# Nanobody edits against a PadR family regulator

The target was PadR, a PadR family transcriptional regulator from Eubacteriales.

Target sequence: MDNQLKRGLLDICVLAAIKPEPSYGYKIIKDVKPYITISESTLYPILRRLEDSGSLNVNSVEHNGRLRKYYEITNSGHKRLVDFTEEWREIMAIYEFVTKEVGTSQASSAETGTGEAETGTGEAGTNEAEATQAEIKEGETNE

Starting nanobody (VHH): EVQLVESGGGVVQPGGSLRLSCVASRIIDGSPDMAWYRQTPGNQRDWLATIDDDGITMYADSVKGRFTVSRDNAKNTVYLQMNSLRPEDTALYYCRDSDGDYWGQGTLVTVSS

The predicted pose of the binder on its target:
Amino acid sequence: MDNQLKRGLLDICVLAAIKPEPSYGYKIIKDVKPYITISESTLYPILRRLEDSGSLNVNSVEHNGRLRKYYEITNSGHKRLVDFTEEWREIMAIYEFVTKEVGTSQASSAETGTGEAETGTGEAGTNEAEATQAEIKEGETNE
Amino acid sequence: EVQLVESGGGVVQPGGSLRLSCVASRIIDGSPDMAWYRQTPGNQRDWLATIDDDGITMYADSVKGRFTVSRDNAKNTVYLQMNSLRPEDTALYYCRDSDGDYWGQGTLVTVSS
Repeated sequence: MDNQLKRGLLDICVLAAIKPEPSYGYKIIKDVKPYITISESTLYPILRRLEDSGSLNVNSVEHNGRLRKYYEITNSGHKRLVDFTEEWREIMAIYEFVTKEVGTSQASSAETGTGEAETGTGEAGTNEAEATQAEIKEGETNE
Repeated sequence: EVQLVESGGGVVQPGGSLRLSCVASRIIDGSPDMAWYRQTPGNQRDWLATIDDDGITMYADSVKGRFTVSRDNAKNTVYLQMNSLRPEDTALYYCRDSDGDYWGQGTLVTVSS
């Protein structure tokens, strides 16, 4: 996976983890763990980047001598999540197209030599349905 | 597995007060983060308040100063004290165990003018 794309997906995962309610570093790591494992050394740069871009706010709260930083999603962060879901719809369409070509592609026909493969349509979709693993056999009964 | 049961909802006049309770049906190891949400028909659940394992509280701006969350870990119970209630506070109120993502079934609060 491209590092820039991965970085963007991690940012979205962290935002999603704090969307329901304010959260803190350890809880964010725990909440995203079913989907992706993030270390502290990876998480805190993400949180800083999200704060710098205005996608979250940081509040420090002291209780009984302990200091805990809470991260709260902003309206800009909410919009970023919504925009991701819209863009993801486009990505899924591309993924489906690519998967179709990789899984069903023109592997069907002869590589035939004939240099001008032509007619691919009529014949290519024929009988791959079945077991033609070994060796092609017939092709008599078309269709 | 944790079951949460909210109670304390009812009908109240504007400006009135109610105290909601949320009891966990099993003893939970530790002190999970607990939260209150509310939902009106046709809308998503809105976060209102959280109380973490150390007793630190956070509030949504819409209720800050009017609502207070607290917990009694010996009773596995979380409370939401709601003061200065307004008609727009009418909703179904949910308790959530935010660590395990468990929800109660809700208790209805109606503020009728």

The site on the target spanned helix residues Lys19, Tyr26, Lys27 and Lys30, loop residues Pro20, Glu21, Pro22 and Tyr24, and strand residues including Val61, His63, Arg68 and Tyr70. Numbering is sequential along each chain, not an antibody scheme. All structures and binding outcomes here were computed, not measured. Each variant was made from the best design so far and compared with it.

## D99W

Asp99 in the binder's CDR3 formed a salt bridge with the target's Lys27. The D99W variant's predicted binding was weaker than the starting design's. No reliable pose emerged, possibly because the charge pair was gone.

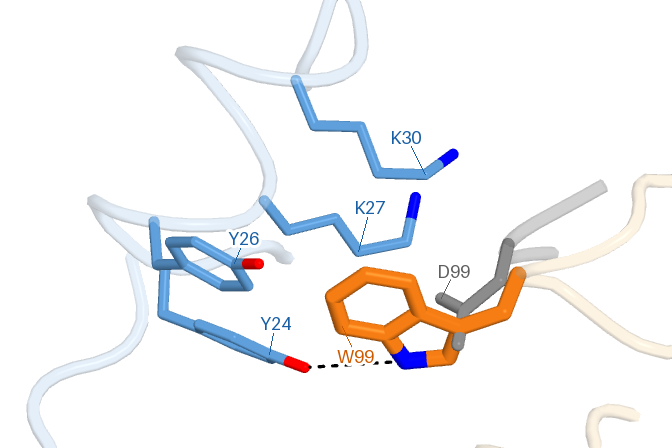
D99W beside target Tyr24, Tyr26, Lys27 and Lys30, with the old side chain gray, the new one orange and target residues blue. These views use one predicted model apiece and draw its polar contacts as dashes; a bond that most other predictions lack is treated as absent in the text.

## G55P/S98P

Gly55 in CDR2 grazed the target's His63, while Ser98 in CDR3 hydrogen-bonded to Glu21 and, through its backbone, Lys27. With G55P/S98P introduced, the predicted verdict was impairment. The binding mode became uncertain. Either proline could have strained its loop, and Pro98 lacked serine's hydroxyl.

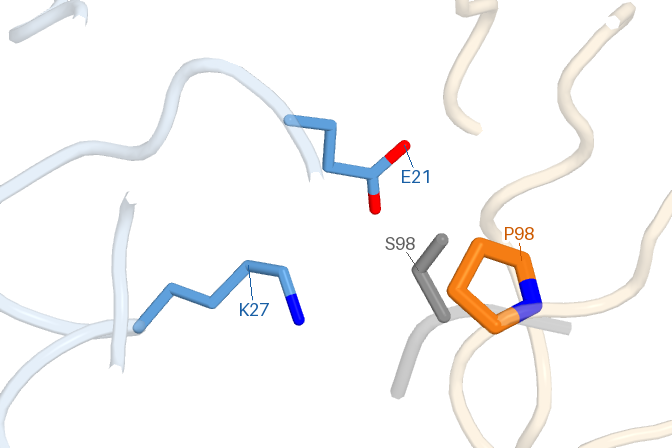
S98P with target Glu21 and Lys27.

## I56D

Ile56 in CDR2 rested against the target's Val61, His63 and Arg68. With I56D, the binder was predicted to rank below the starting design. It had no dependable pose, suggesting that this patch needed nonpolar packing more than another charge.

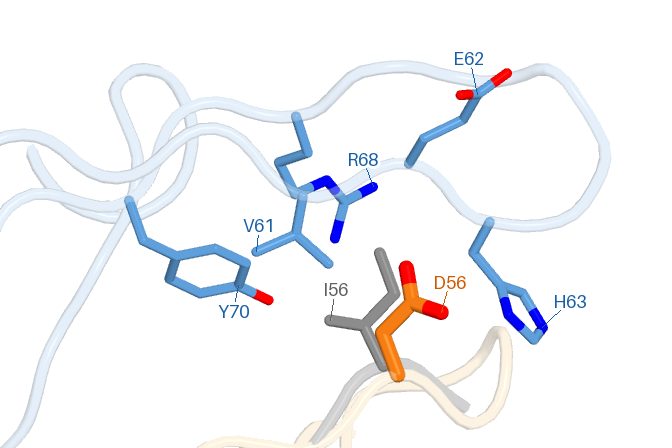
I56D laid onto the earlier pose, near target Val61, His63, Arg68 and Tyr70.

## D53E

Asp53 in CDR2 made a salt bridge with the target's Arg68. D53E made for a worse binder in the prediction, with no trustworthy placement. Since the charge was preserved, glutamate's extra length may have been the problem.

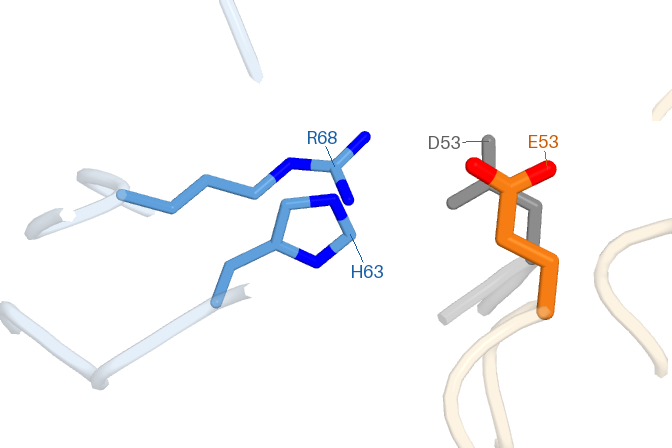
D53E with target His63 and Arg68.

## D99Y

This edit put tyrosine in place of Asp99, the partner of the target's Lys27. Modelled binding was weaker than the starting design's. The pose was unresolved, and the ring apparently did not make up for the salt bridge.

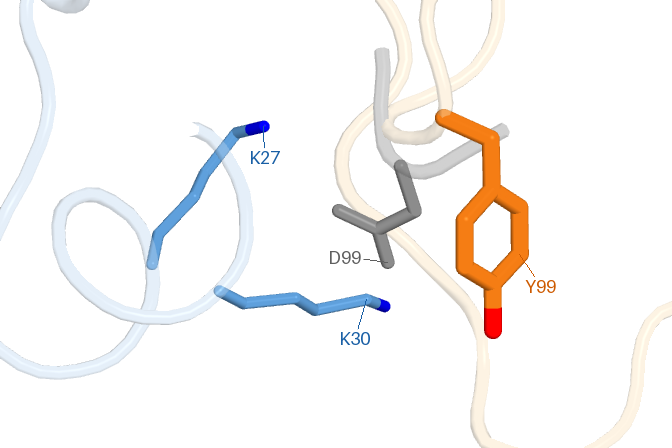
D99Y laid onto the earlier pose, near target Lys27 and Lys30.

## D52I/D54Y

In CDR2, Asp52 paired with the target's Arg68 and hydrogen-bonded to Tyr70. Asp54 paired with Arg66 and Arg68 and made a backbone hydrogen bond with His63. D52I/D54Y was expected to impair binding. No convincing complex formed, perhaps because bulky neutral groups replaced two acids facing arginines.

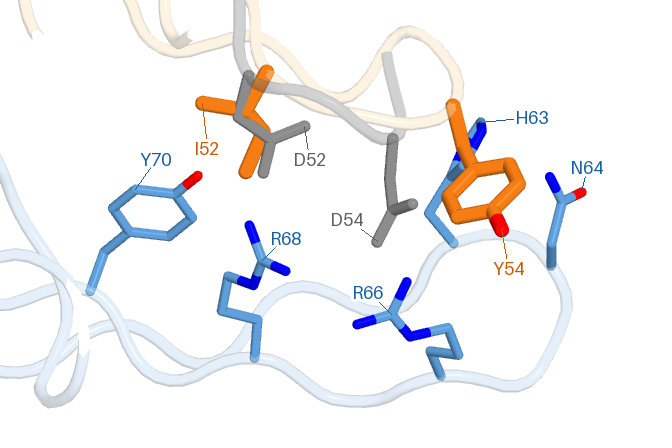
D52I/D54Y laid onto the earlier pose, near target His63, Arg66, Arg68 and Tyr70.

## T50D/D99R

Thr50 in CDR2 hydrogen-bonded to the target's Glu21, and Asp99 paired with Lys27. With T50D/D99R, the binder ranked below the starting design in the prediction and lacked a settled pose. Both edits put like charges together, so repulsion was plausible at either spot.

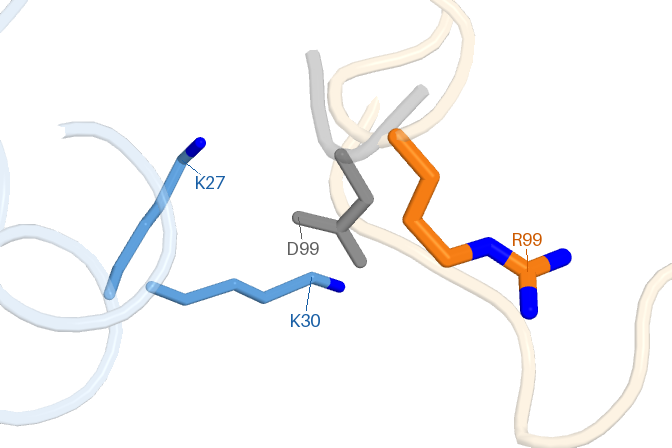
D99R laid onto the earlier pose, near target Lys27 and Lys30.

## R96M/S98L

In CDR3, Arg96 formed a salt bridge and Ser98 a hydrogen bond with the target's Glu21. R96M/S98L made for a worse predicted binder. Its placement was uncertain, probably because neither nonpolar side chain could satisfy that carboxylate.

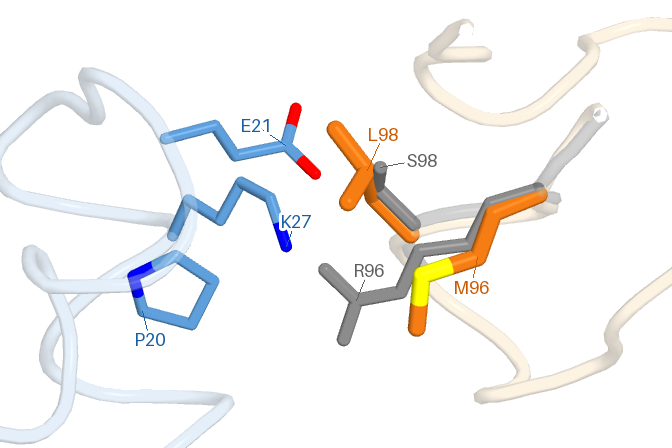
R96M/S98L laid onto the earlier pose, near target Pro20, Glu21 and Lys27.

## M58L/D99W

Met58 in CDR2 lay against the target's Pro22 and Tyr70, and Asp99 paired with Lys27. Predicted binding of M58L/D99W was stronger than the starting design's, and both edits were carried forward.

Leu58 kept methionine's contacts. Trp99 spread across the target's Tyr24, Tyr26, Lys27 and Lys30, with a backbone hydrogen bond to Lys30, while framework Tyr37 lost its bond to the backbone of target Pro20. An indole suits tyrosine rings and lysine's hydrocarbon stem, yet D99W alone had done worse. The less flexible leucine may have steadied the pose enough for tryptophan to help, although M58L was never tried alone.

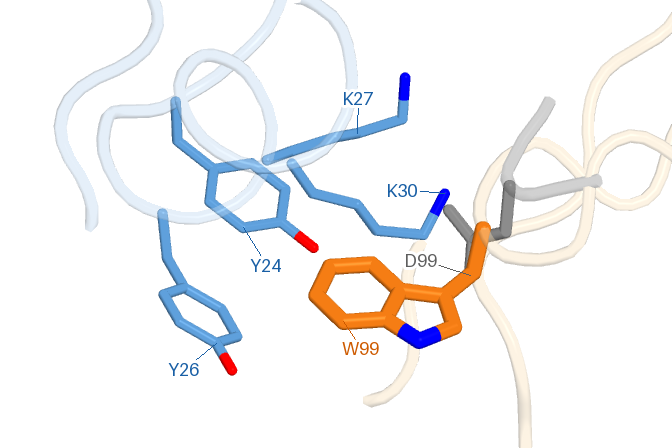
D99W with target Tyr24, Tyr26, Lys27 and Lys30.

## D54E/S98L

Asp54 contacted the target's His63, Arg66 and Arg68, and Ser98 hydrogen-bonded to Glu21. With D54E/S98L introduced, the predicted verdict was severe impairment, and no reliable pose remained. The longer acid might have crowded the arginines, or leucine might have deprived Glu21 of a partner.

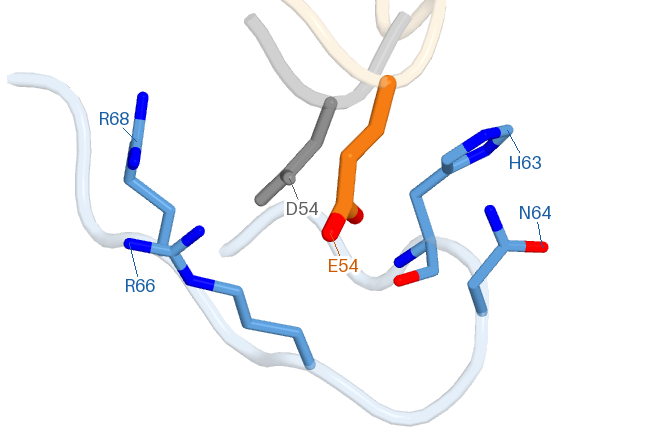
D54E laid onto the earlier pose, near target His63, Arg66 and Arg68.

## D54A

This edit removed the carboxylate with which Asp54 bridged the target's Arg66 and Arg68, beside its backbone bond to His63. With D54A, the binder was predicted to rank far above the best design so far, and the edit was kept.

Ala54 only brushed those three residues, and Leu58 lost contact with target Pro22. The contacts did not explain the gain. Possibly a small neutral residue relieved repulsion among the binder's three consecutive aspartates, while Asp52 and Asp53 still served Arg68.

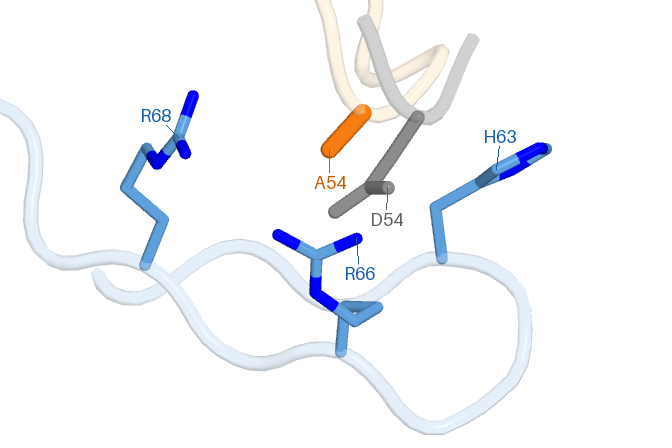
D54A with target His63, Arg66 and Arg68.

## S31I/D33N

In CDR1, Ser31 had no lasting target contact, and Asp33 hydrogen-bonded to the target's Tyr24. S31I/D33N made for a better predicted binder, and both edits were carried forward. Asn33 kept the hydrogen bond, so that contact apparently needed no charge, and Ile31 made no steady contact. Neither edit could be credited separately.

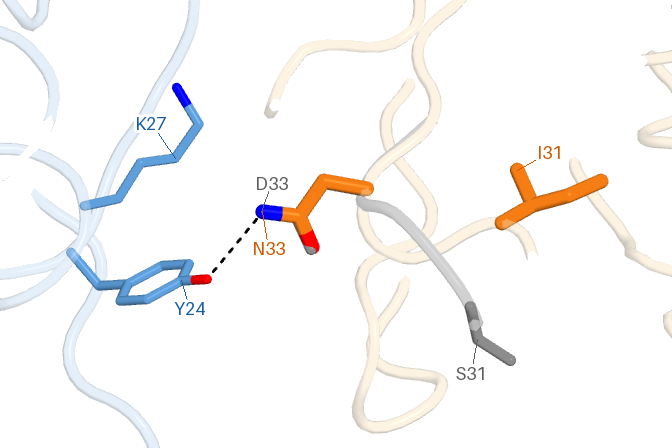
S31I/D33N with target Tyr24 and Lys27.

## D29S/P32N

Neither Asp29 nor Pro32 in CDR1 touched the target consistently. Modelled binding of D29S/P32N was on par with that of the best design so far, and the edits were not kept. The replacements also stayed clear of the target, which probably explained the tolerance.

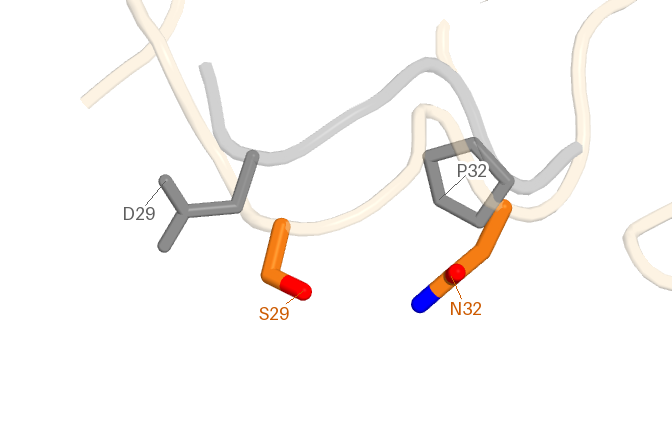
D29S/P32N, with no target residue close enough to draw.

## A54K/L58V

Ala54 lightly touched the target's His63 and Arg68, and Leu58 sat against Tyr70. A54K/L58V was expected to impair binding severely. The pose became doubtful. Lysine may have been repelled by the nearby arginines, and the shorter valine may have fitted less well.

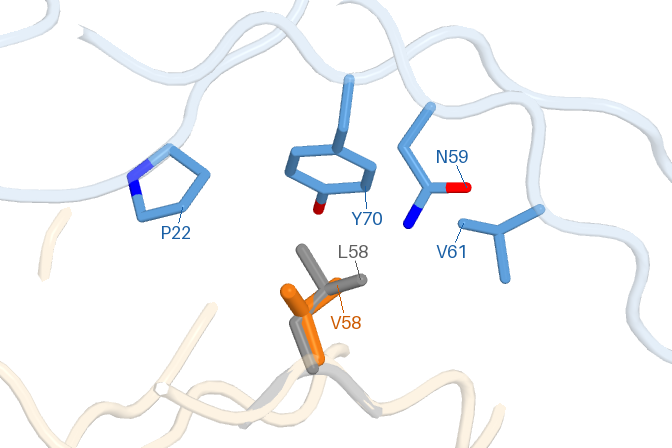
L58V laid onto the earlier pose, near target Pro22, Asn59, Val61 and Tyr70.

## D52T/G55E

Asp52 engaged the target's Arg68 and Tyr70, and Gly55 skimmed His63. With D52T/G55E, the binder's predicted rank fell far below the best design so far, without a credible pose. Threonine could not form the salt bridge, and glutamate may have restricted a turn that needed glycine.

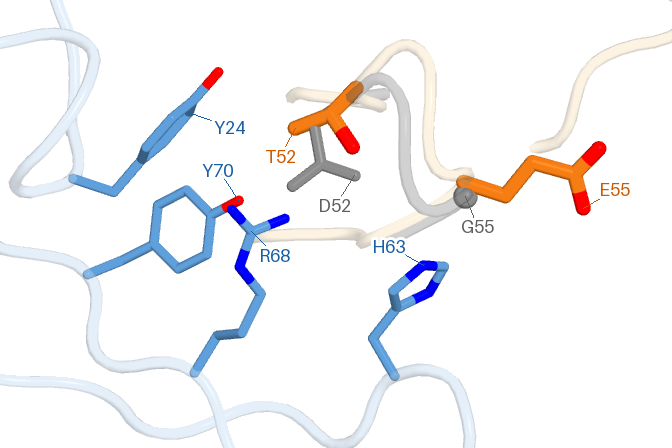
D52T/G55E with target Tyr24, His63, Arg68 and Tyr70.

## G55D/L58V

Gly55 made glancing contact with the target's His63, and Leu58 leaned on Tyr70. G55D/L58V made for a far worse predicted binder.

Asp55 still only grazed His63, and Val58 touched Val61 as well as Tyr70. Binder Thr50 gained a hydrogen bond to target Glu21, while Ser98 lost its backbone bond to Lys27. These shifts hardly explained so large a drop, though losing glycine's flexibility or leucine's reach could have contributed.

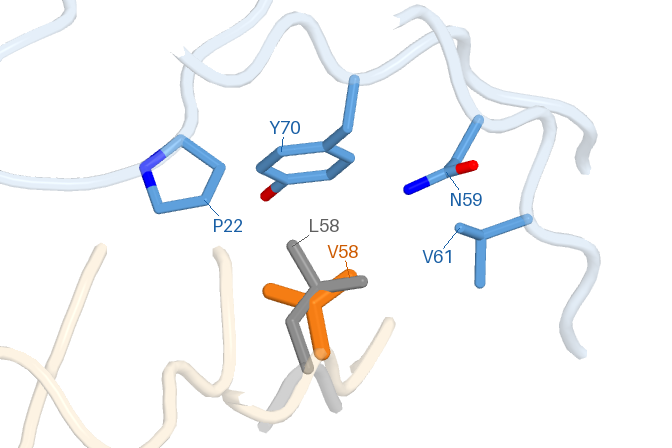
L58V with target Pro22, Asn59, Val61 and Tyr70.

## T57L

Thr57 in CDR2 had no persistent target contact. Predicted binding of T57L was level with that of the best design so far, and the edit was not kept. Leu57 made no steady contact either, presumably facing away from the site.

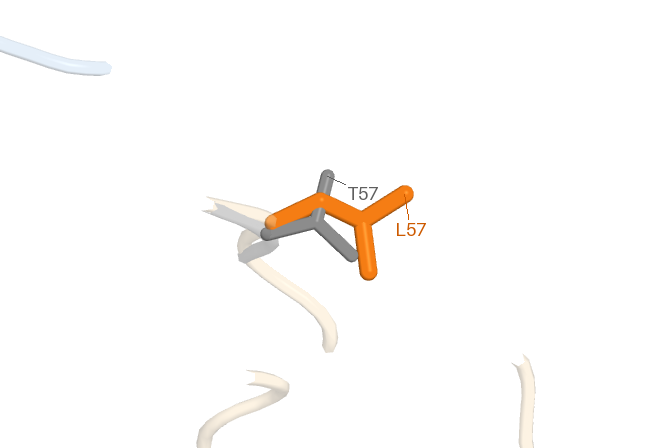
T57L, with no target residue near enough to draw.

## The final design

The overall best design carried S31I/D33N/D54A/M58L/D99W. It was predicted to bind far better than the start, with a confidently modelled interface.

Final sequence: EVQLVESGGGVVQPGGSLRLSCVASRIIDGIPNMAWYRQTPGNQRDWLATIDDAGITLYADSVKGRFTVSRDNAKNTVYLQMNSLRPEDTALYYCRDSWGDYWGQGTLVTVSS

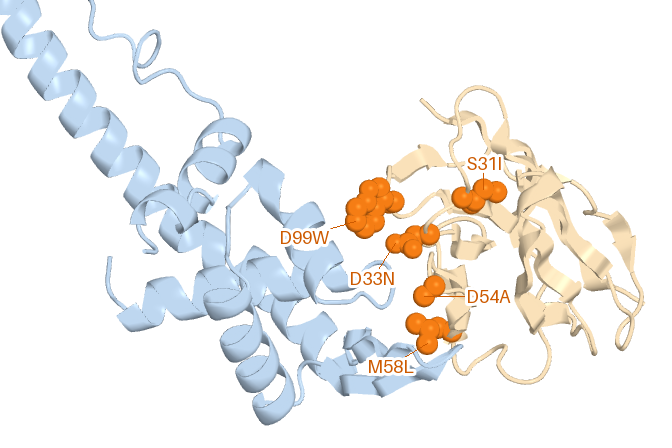
The final complex, with the target pale blue, the binder pale orange and side chains that differ from the start as orange spheres.

## What the target wants from a binder

The predictions favored polar partners for the target's charges. Binder Asp52 and Asp53 held Arg68, while Arg96, Ser98 and framework Tyr37 surrounded Glu21. Asn33 hydrogen-bonded to target Tyr24, and framework Gln44 to Lys19.

They also favored nonpolar packing: binder Ile56 on Val61, His63 and Arg68, Leu58 on Tyr70, framework Trp47 on Glu21 and Pro22, and Trp99 on Tyr26, Lys27 and Lys30. Trp99 helped only alongside Leu58. Binder position 54 did best small and neutral, even at the cost of salt bridges, while the edits tried at 29, 32 and 57 mattered little.

The predictions argued against lengthening the binder's Asp53 or putting an acid at 56. Variants that replaced Asp52, Gly55, Arg96 or Ser98, or put valine at 58 or a large residue at 54, also ranked lower, although each carried a second edit that could share the blame.